The site on this acylphosphatase asks a binder to handle several kinds of chemistry at once. Glycine-containing loops offer backbone and little else, a helix presents small side chains and a methionine, and arginines lie among exposed hydrophobic groups. A helical minibinder has to cover the greasy parts without stranding a charge or crowding the backbone.

The target sequence: MNMSEKIRVKAIYNGTVQGVGFRATTAMLAENAGVTGTVRNLPDGSVELVAEGWPGDVDAYLDRIAEQLRHRIDTVDLRRGPATDEFDRFRIAY

The starting binder: DELLAIFDEYSEALLAYQIDSLPSSTSKEEKEAYHFNFIAKAEKLSEEYESGEIDFEEMIFFLEN

Predicted structure:
């Protein structure tokens, strides 16, 4: 398996992001999107999303999040790196 | 404040359960409509709770029914 081609993105969302539906929508959009990872609320009021997959899949997934949730997102900090393959699915973490 | 966080987490679990309970023939479009309708309902309930129009028990009851 060629692990060096998959990527990992860590996105920190700021805004009106810790409310009903934000995490649930990121999880819904991850279904059949070719991504694994987690989403969770952070103590500072932001939401952390970690997504792994092929670059095209991850980019498309992040674009759908931006499209569906842009009215709640003020800023996003993205960091990209090689995938770790630590996830077997996408889950909401608590 | 703390109760709203509990409501958010409960609503996430309930939605996932209800989506999983839909017939396997349910289309992607139908599941997405269900998802966004549920979120809109839950958002409205949380606003009513914050304004004092309903209490926490009523908010949970209306989400489930």
């Amino acid at each position: 398996m060629n692990m060096s081609e998959k990527i990992r993105v860590k996105a920190i969302y700021n805004g009106t992001v810790q409310g009903v539906g934000f995490r649930a929508t990121t999880a819904m959009l991850a279904e059949n999107a070719g991504v694994t990872g987690t989403v969770r609320n952070l103590p500072d009021g932001s939401v952390e999303l970690v997504a792994e997959g092929w670059p095209g899949d991850v980019d498309a997934y992040l674009d759908r999040i931006a499209e569906q949730l842009r009215h709640r997102i003020d800023t996003v900090d993205l960091r990209r790196g090689p995938a770790t393959d630590e996830f077997d699915r996408f889950r909401i973490a608590y | 404040d703390e109760l709203l966080a509990i409501f958010d987490e409960y609503s996430e679990a309930l939605l996932a359960y209800q989506i999983d309970s839909l017939p396997s023939s349910t289309s992607k479009e139908e599941k997405e409509a269900y998802h966004f309708n549920f979120i809109a309902k839950a958002e409205k309930l949380s606003e009513e709770y914050e304004s004092g129009e309903i209490d926490f028990e009523e908010m949970i009851f209306f989400l489930e029914n």

All structures and outcomes here come from computation, with no affinity ever measured. Each step makes one or more swaps in the binder and is compared with the parent, the best design so far.

We begin with F36N/I39L in the binder's second helix. F36 rests against the target's T25, M28 and Q68, and I39 lies over target G21. Introduced together, these swaps severely impair predicted binding. The variant has no reliable placement on the target. Trading a broad aromatic ring for a small amide plausibly costs much of the hydrophobic contact, though the leucine may share the blame.

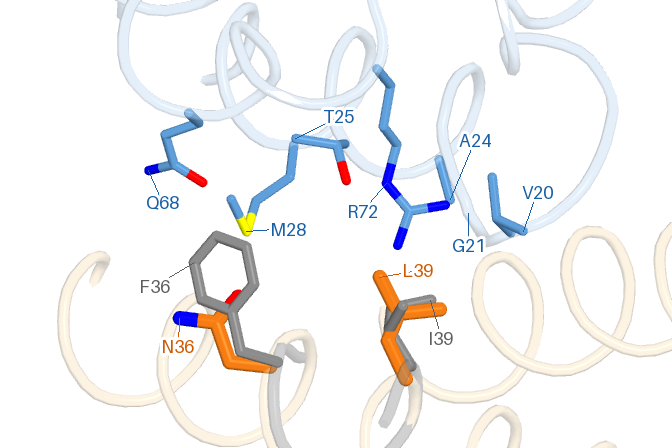
F36N and I39L near target G21, T25, M28 and Q68, with old side chains in gray, new ones in orange and target residues in blue. Each close-up shows one of several predicted models, with close polar atoms joined by dashes; only those that persist from model to model count as bonds in the text.

I39L/E57S again changes the isoleucine over target G21, along with a third-helix glutamate that makes no lasting contact. If these swaps go ahead, the parent is expected to remain the better binder. Leucine still covers G21, but binder F7 and D8 lose their packing on target V20, and D8 now meets G19. Different branching at position 39 may shift how the binder sits, although E57S is not excluded.

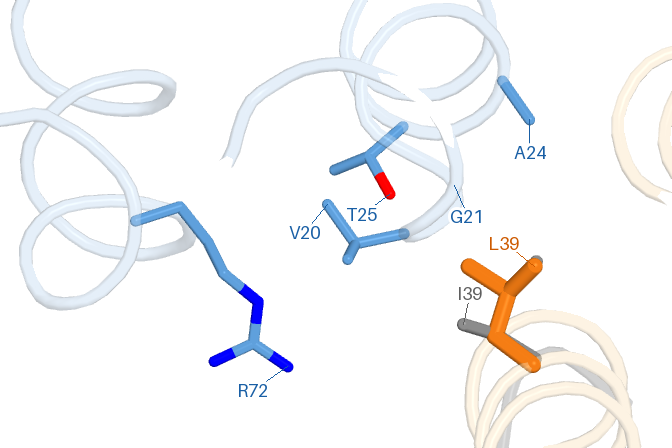
I39L beside target V20, G21 and A24.

In K28V/A33K/E43Q, the binder's loop residue K28 starts close to the like charge of target R64, A33 is off the interface, and E43 pairs with target R72. The predicted change in binding is an increase, and this becomes the parent. Binder V28 only grazes target N32, and K33 stays clear. Q43 gives up the salt bridge to pack on target V20 and hydrogen bond to its backbone. Relieved repulsion and the new backbone contact could both contribute.

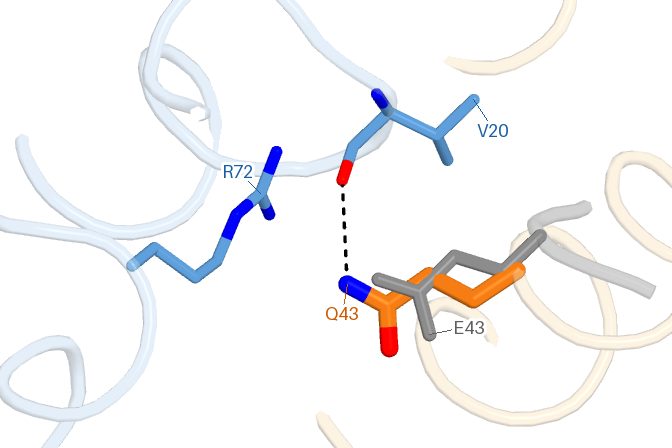
E43Q with target V20 and R72.

Consider D8N/E12D, in the first helix. Both old residues form salt bridges to target R23, while D8 also packs on V20 and E12 hydrogen bonds to Y94. The pair worsens modelled binding. N8 packs on target G19 and V20 and bonds to the Q18 backbone, but loses the salt bridge. D12 keeps R23 and exchanges Y94 for the G21 backbone, and binder Q43 leaves V20. The new hydrogen bonds apparently do not repay these losses.

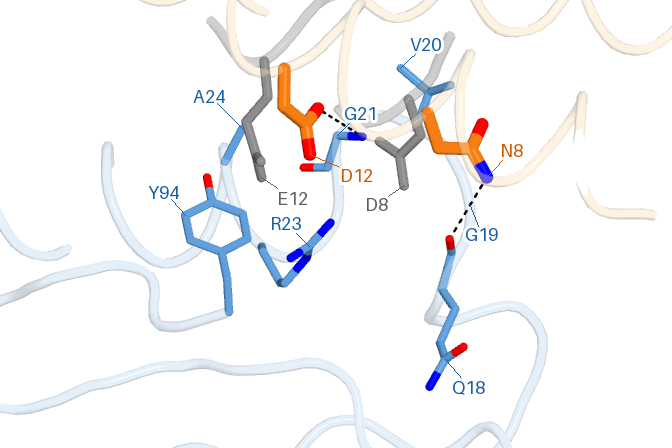
D8N and E12D among target Q18, G19, V20, G21, R23 and Y94.

Next is L15A/E32M/A42K. Binder L15 and A42 just brush target A24 and V20 respectively, while E32 packs on target M28 and pairs with R64. Judged against the parent, this variant's predicted hold is far looser, with no dependable pose. Shrinking L15 might undermine the binder's own helix packing, or a lysine might be unwelcome beside V20, but the causes cannot be separated.

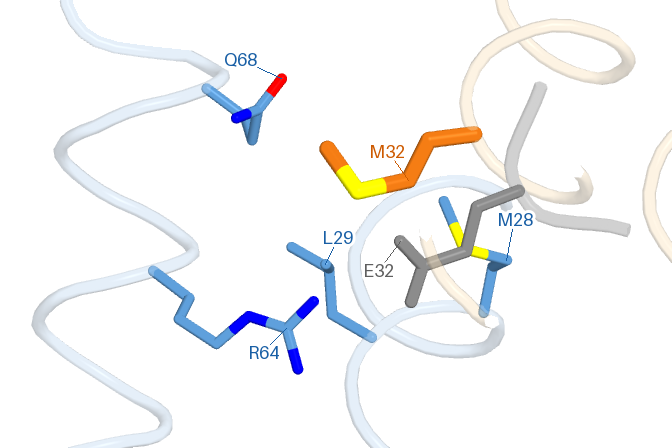
E32M near target M28 and R64.

S11Y/E32Q replaces a serine that scarcely reaches target V20, and the same glutamate that contacts target M28 and R64. With these swaps, computed binding weakens sharply and no convincing complex emerges. A tyrosine may simply be too large so near the target's glycine loop, though the lost charge is not tested separately.

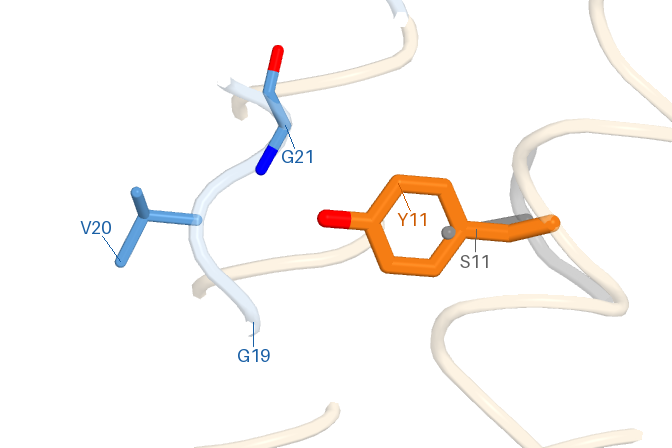
S11Y facing target G19, V20 and G21.

F7E/E9D/V28Y changes a phenylalanine packed on target V20 and two residues in glancing contact, E9 with target R23 and V28 with target N32. Put into this binder, the set greatly impairs predicted binding. There are new contacts: D9 pairs with R23 and packs on Y94, Y28 meets the target's M28 backbone, E31 and N32, and binder E2, L4 and D8 reach R72 or G19. But E7 leaves the interface, D8 loses V20 and R23, and I39 lifts off G21. This suggests a shifted binder that has traded central contacts for peripheral ones.

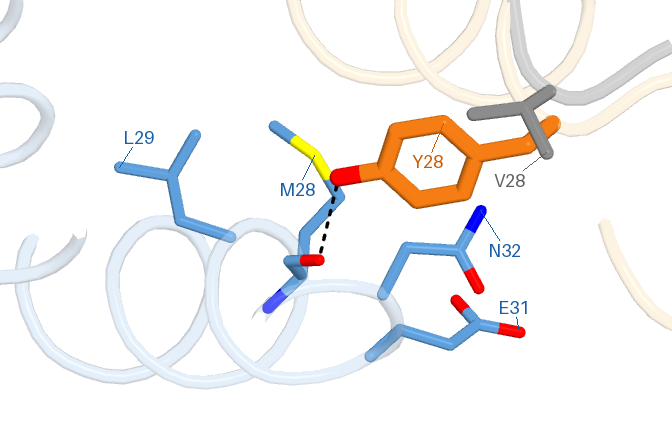
V28Y beside target M28, E31 and N32.

A13K is a single swap, at a first-helix alanine with no stable target contact. If it goes ahead, the parent is predicted to be outperformed, so the lysine is carried forward. K13 packs on target Y94, probably because its long methylene chain reaches a ring that alanine cannot. Y94 also ends the target chain shown, so a positive charge may suit the neighbourhood.

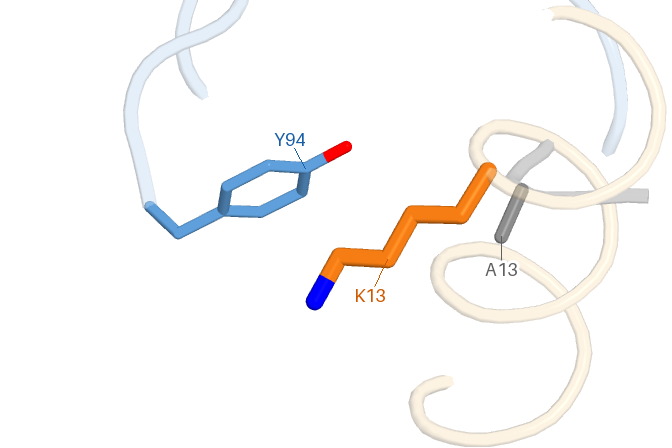
A13K next to target Y94.

D8E/K13A/I39R alters the aspartate on target V20 and R23, the lysine on Y94, and the isoleucine over G21. The computed change in binding is a large decrease, and the model cannot settle on a pose. Reverting K13 gives back a known gain, but alanine there previously allowed docking. The longer acid or the bulky, charged arginine against glycine is therefore the likelier disruption.

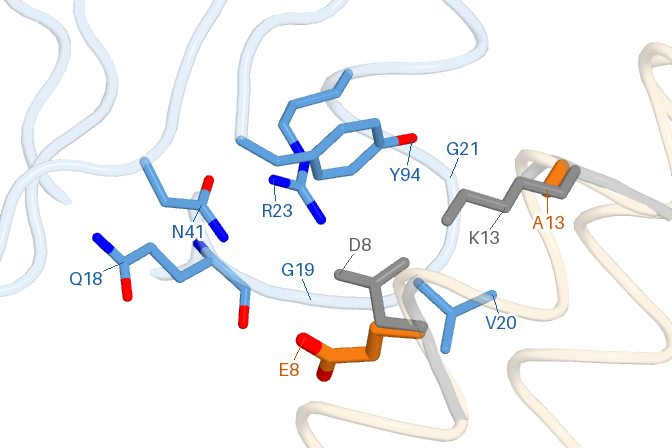
D8E and K13A laid onto the parent's pose, with target G19, V20, R23 and Y94.

Now take E32V/F36I. Binder E32 contacts target M28 and R64, and F36 spans T25, M28 and Q68. This pair makes predicted binding much worse, leaving the binder without a credible position. Both replacements are hydrophobic, so greasiness alone seems insufficient. Isoleucine lacks the ring's reach, and two beta-branched residues may also strain the helix.

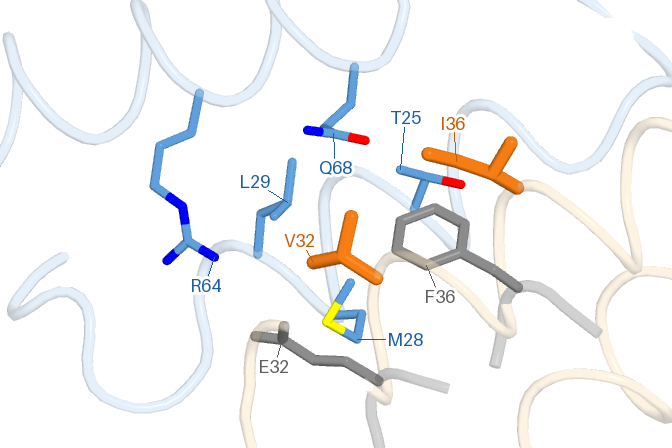
E32V and F36I opposite target T25, M28, R64 and Q68.

E9D/E12T shortens two acidic side chains in the first helix. E9 packs on target Y94, while E12 packs on R23 and I92, pairs with R23 and hydrogen bonds to Y94. Against the parent, the variant's modelled hold is firmer, and both swaps stay. D9 takes over the salt bridge to R23, and T12 packs on I92 and Y94. Binder D8 moves from V20 to G19, bonding to its backbone and to target N41, though F36 slips off Q68. The likely benefit is a better division of labour, with aspartates at the arginine and threonine at the hydrophobic patch.

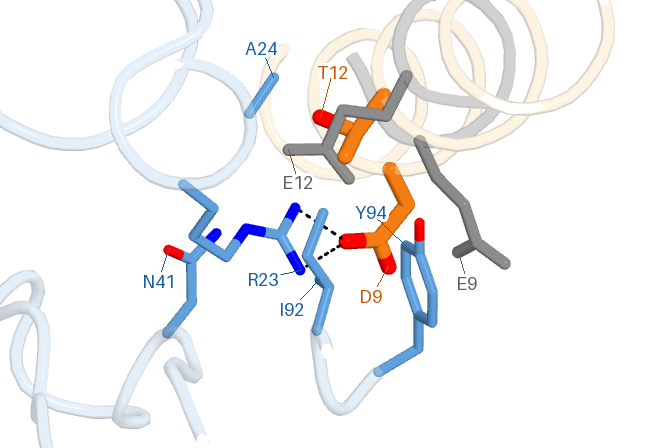
E9D and E12T with target R23, N41, I92 and Y94.

D8E/F36M/I39M lengthens the aspartate now engaged with target G19, R23 and N41, and replaces the residues covering T25 and M28 (F36) and G21 (I39). With these swaps, expected binding falls steeply, and no trustworthy pose remains. An extra methylene could push the carboxylate past its partners, and flexible methionines may fit less snugly than the side chains they replace.

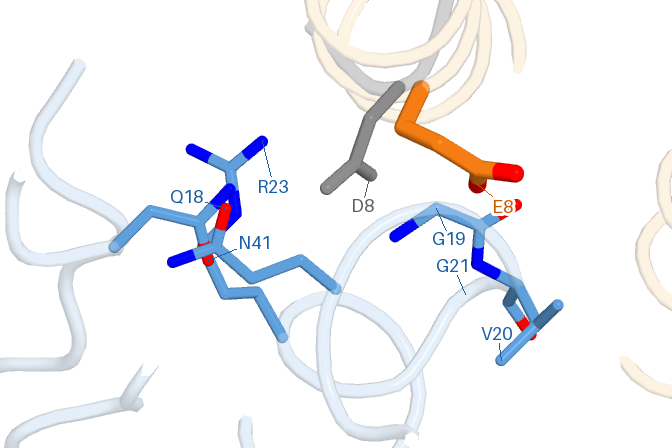
D8E laid onto the parent's pose near target G19, R23 and N41.

L15F/Q43H puts rings in place of a leucine that skims target A24 and a glutamine packed on target V20. Introduced into the parent, they badly impair predicted binding, and the docking becomes uncertain. Either ring might crowd the site, but without a pose there are no contacts to tell us which.

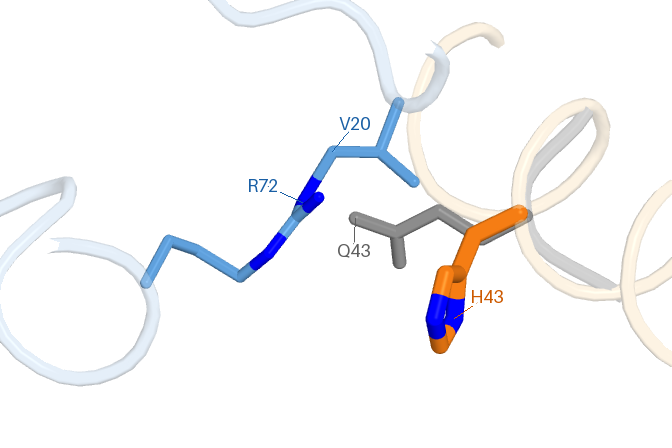
Q43H laid onto the parent's pose, with target V20 and R72.

D9E/T12D/K13A changes the aspartate paired with target R23, the threonine on I92 and Y94, and the lysine on Y94. If these go ahead, the parent is predicted to be by far the better binder. E9 packs on Y94 but loses R23, D12 only brushes G21, R23 and A24, and A13 makes no steady contact. Binder F36 regains Q68, yet D8 loses its hydrogen bonds to G19 and N41. The first helix seems to depend on these neighbours working together.

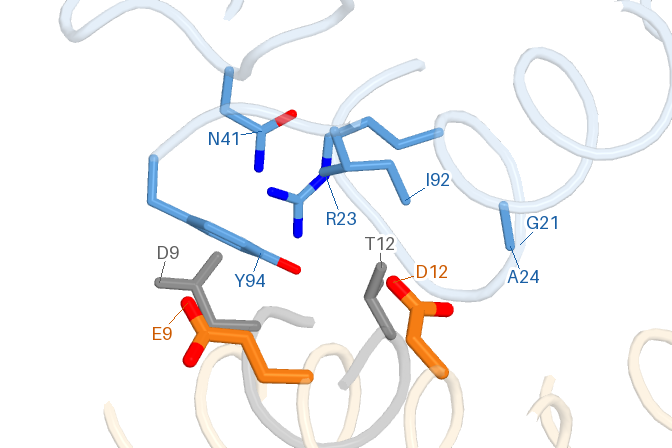
D9E and T12D among target G21, R23, A24, I92 and Y94.

In A16L/E32P, the alanine has no regular target contact and the glutamate packs on target M28. Predicted binding increases, giving a new parent. L16 packs on target I92, which binder T12 relinquishes, and P32 only grazes M28. Binder K31 now pairs with target E31, and F36 reaches Q68. Leucine on isoleucine is a natural match, and proline may be tolerated because it sits early in the second helix, but neither swap can take sole credit. The glutamate at 32 appears dispensable in this setting.

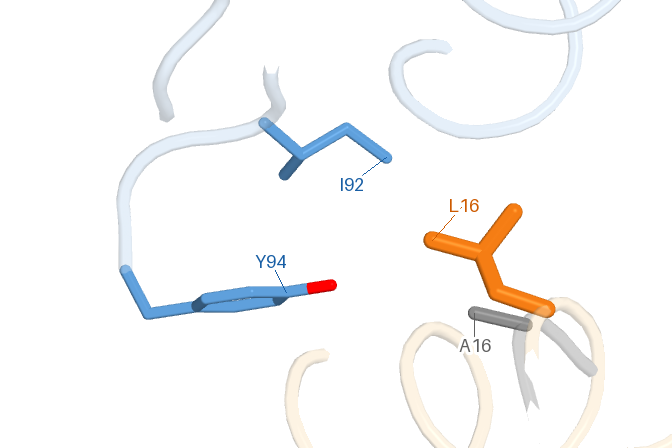
A16L near target I92 and Y94.

Consider D9V/K13V, where both old residues pack on target Y94 and D9 also pairs with R23. This change greatly worsens computed binding, and no pose is well supported. Valine offers neither the charge for R23 nor lysine's reach, and it is a relatively poor helix former.

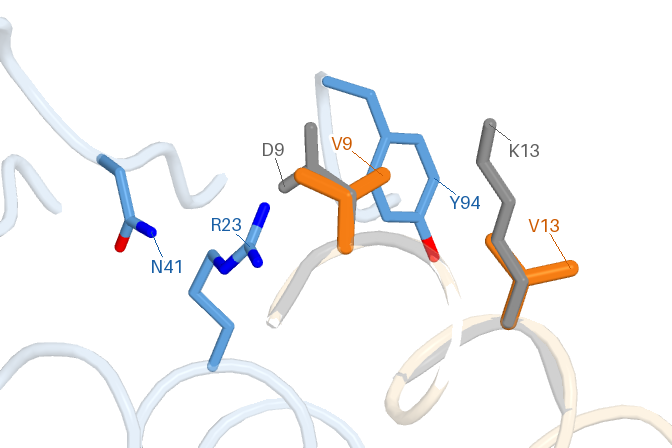
D9V and K13V laid onto the parent's pose, with target R23, N41 and Y94.

D8T/L15V/F36W replaces the aspartate at target G19, R23 and N41, the leucine just touching A24, and the phenylalanine on T25, M28 and Q68. Measured against the parent only in the model, the variant's hold is far looser, with no reliable docking. Threonine cannot form the salt bridge and tryptophan may overfill its space, while the valine's part is unknown.

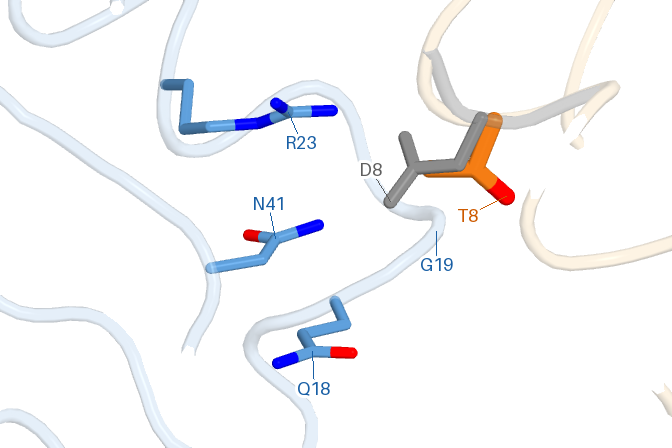
D8T laid onto the parent's pose beside target Q18, G19, R23 and N41.

K13E/K31R changes the lysine on target Y94 and the lysine paired with target E31. With these swaps, predicted binding weakens greatly. Yet E13 packs on Y94 and hydrogen bonds to it, R31 keeps the salt bridge, and binder T12 regains I92. The contacts do not explain the loss. Another negative charge on an already acidic helix is one possibility.

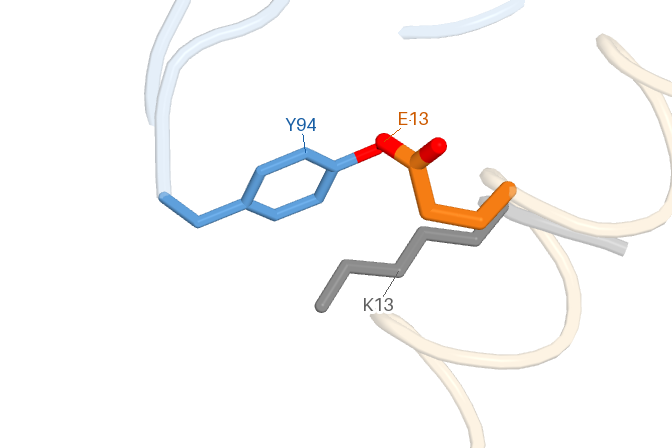
K13E against target Y94.

The best design is therefore the one produced by A16L/E32P. It carries E9D/E12T/A13K/A16L/K28V/E32P/A33K/E43Q relative to the start and is predicted to bind far better, with a confidently modelled interface.

Its sequence: DELLAIFDDYSTKLLLYQIDSLPSSTSVEEKPKYHFNFIAKAQKLSEEYESGEIDFEEMIFFLEN

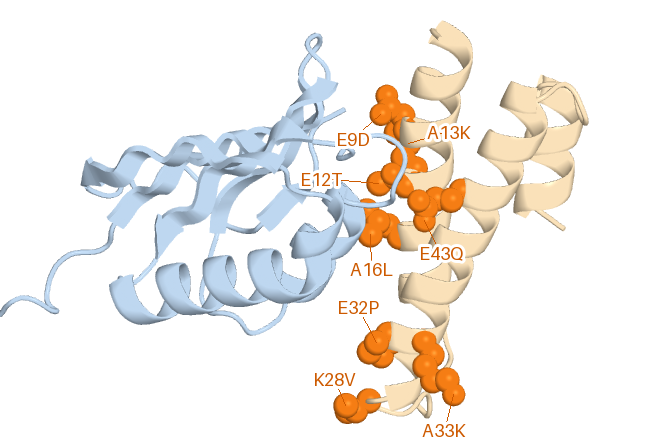
The final complex, with the target in pale blue, the binder in pale orange and the side chains that differ from the start as orange spheres.

The predictions favor a first helix with short acids at binder positions 8 and 9 facing target R23, the aspartate at 8 also bonding to the G19 backbone and N41. Further along, the target's Y94 and I92 are best served by threonine at 12, lysine at 13 and leucine at 16. Only the lysine's benefit was shown by a single swap.

On the second helix, they favor phenylalanine at 36 across target T25, M28 and Q68, isoleucine at 39 over G21, and a neutral glutamine at 43 on V20. Binder H35, never varied, packs on target A24 and M28 and hydrogen bonds to T25, while a lysine at 31 complements target E31.

The predictions argue against replacing binder D8, L15, F36 or I39, adding bulk at 11, or putting an acid at 7 or 13, although all of those verdicts come from combined swaps. A positive charge beside target R64 also looks best avoided. Added contacts are no guarantee of better predicted binding, especially when they displace those around the target's glycine loop and R23.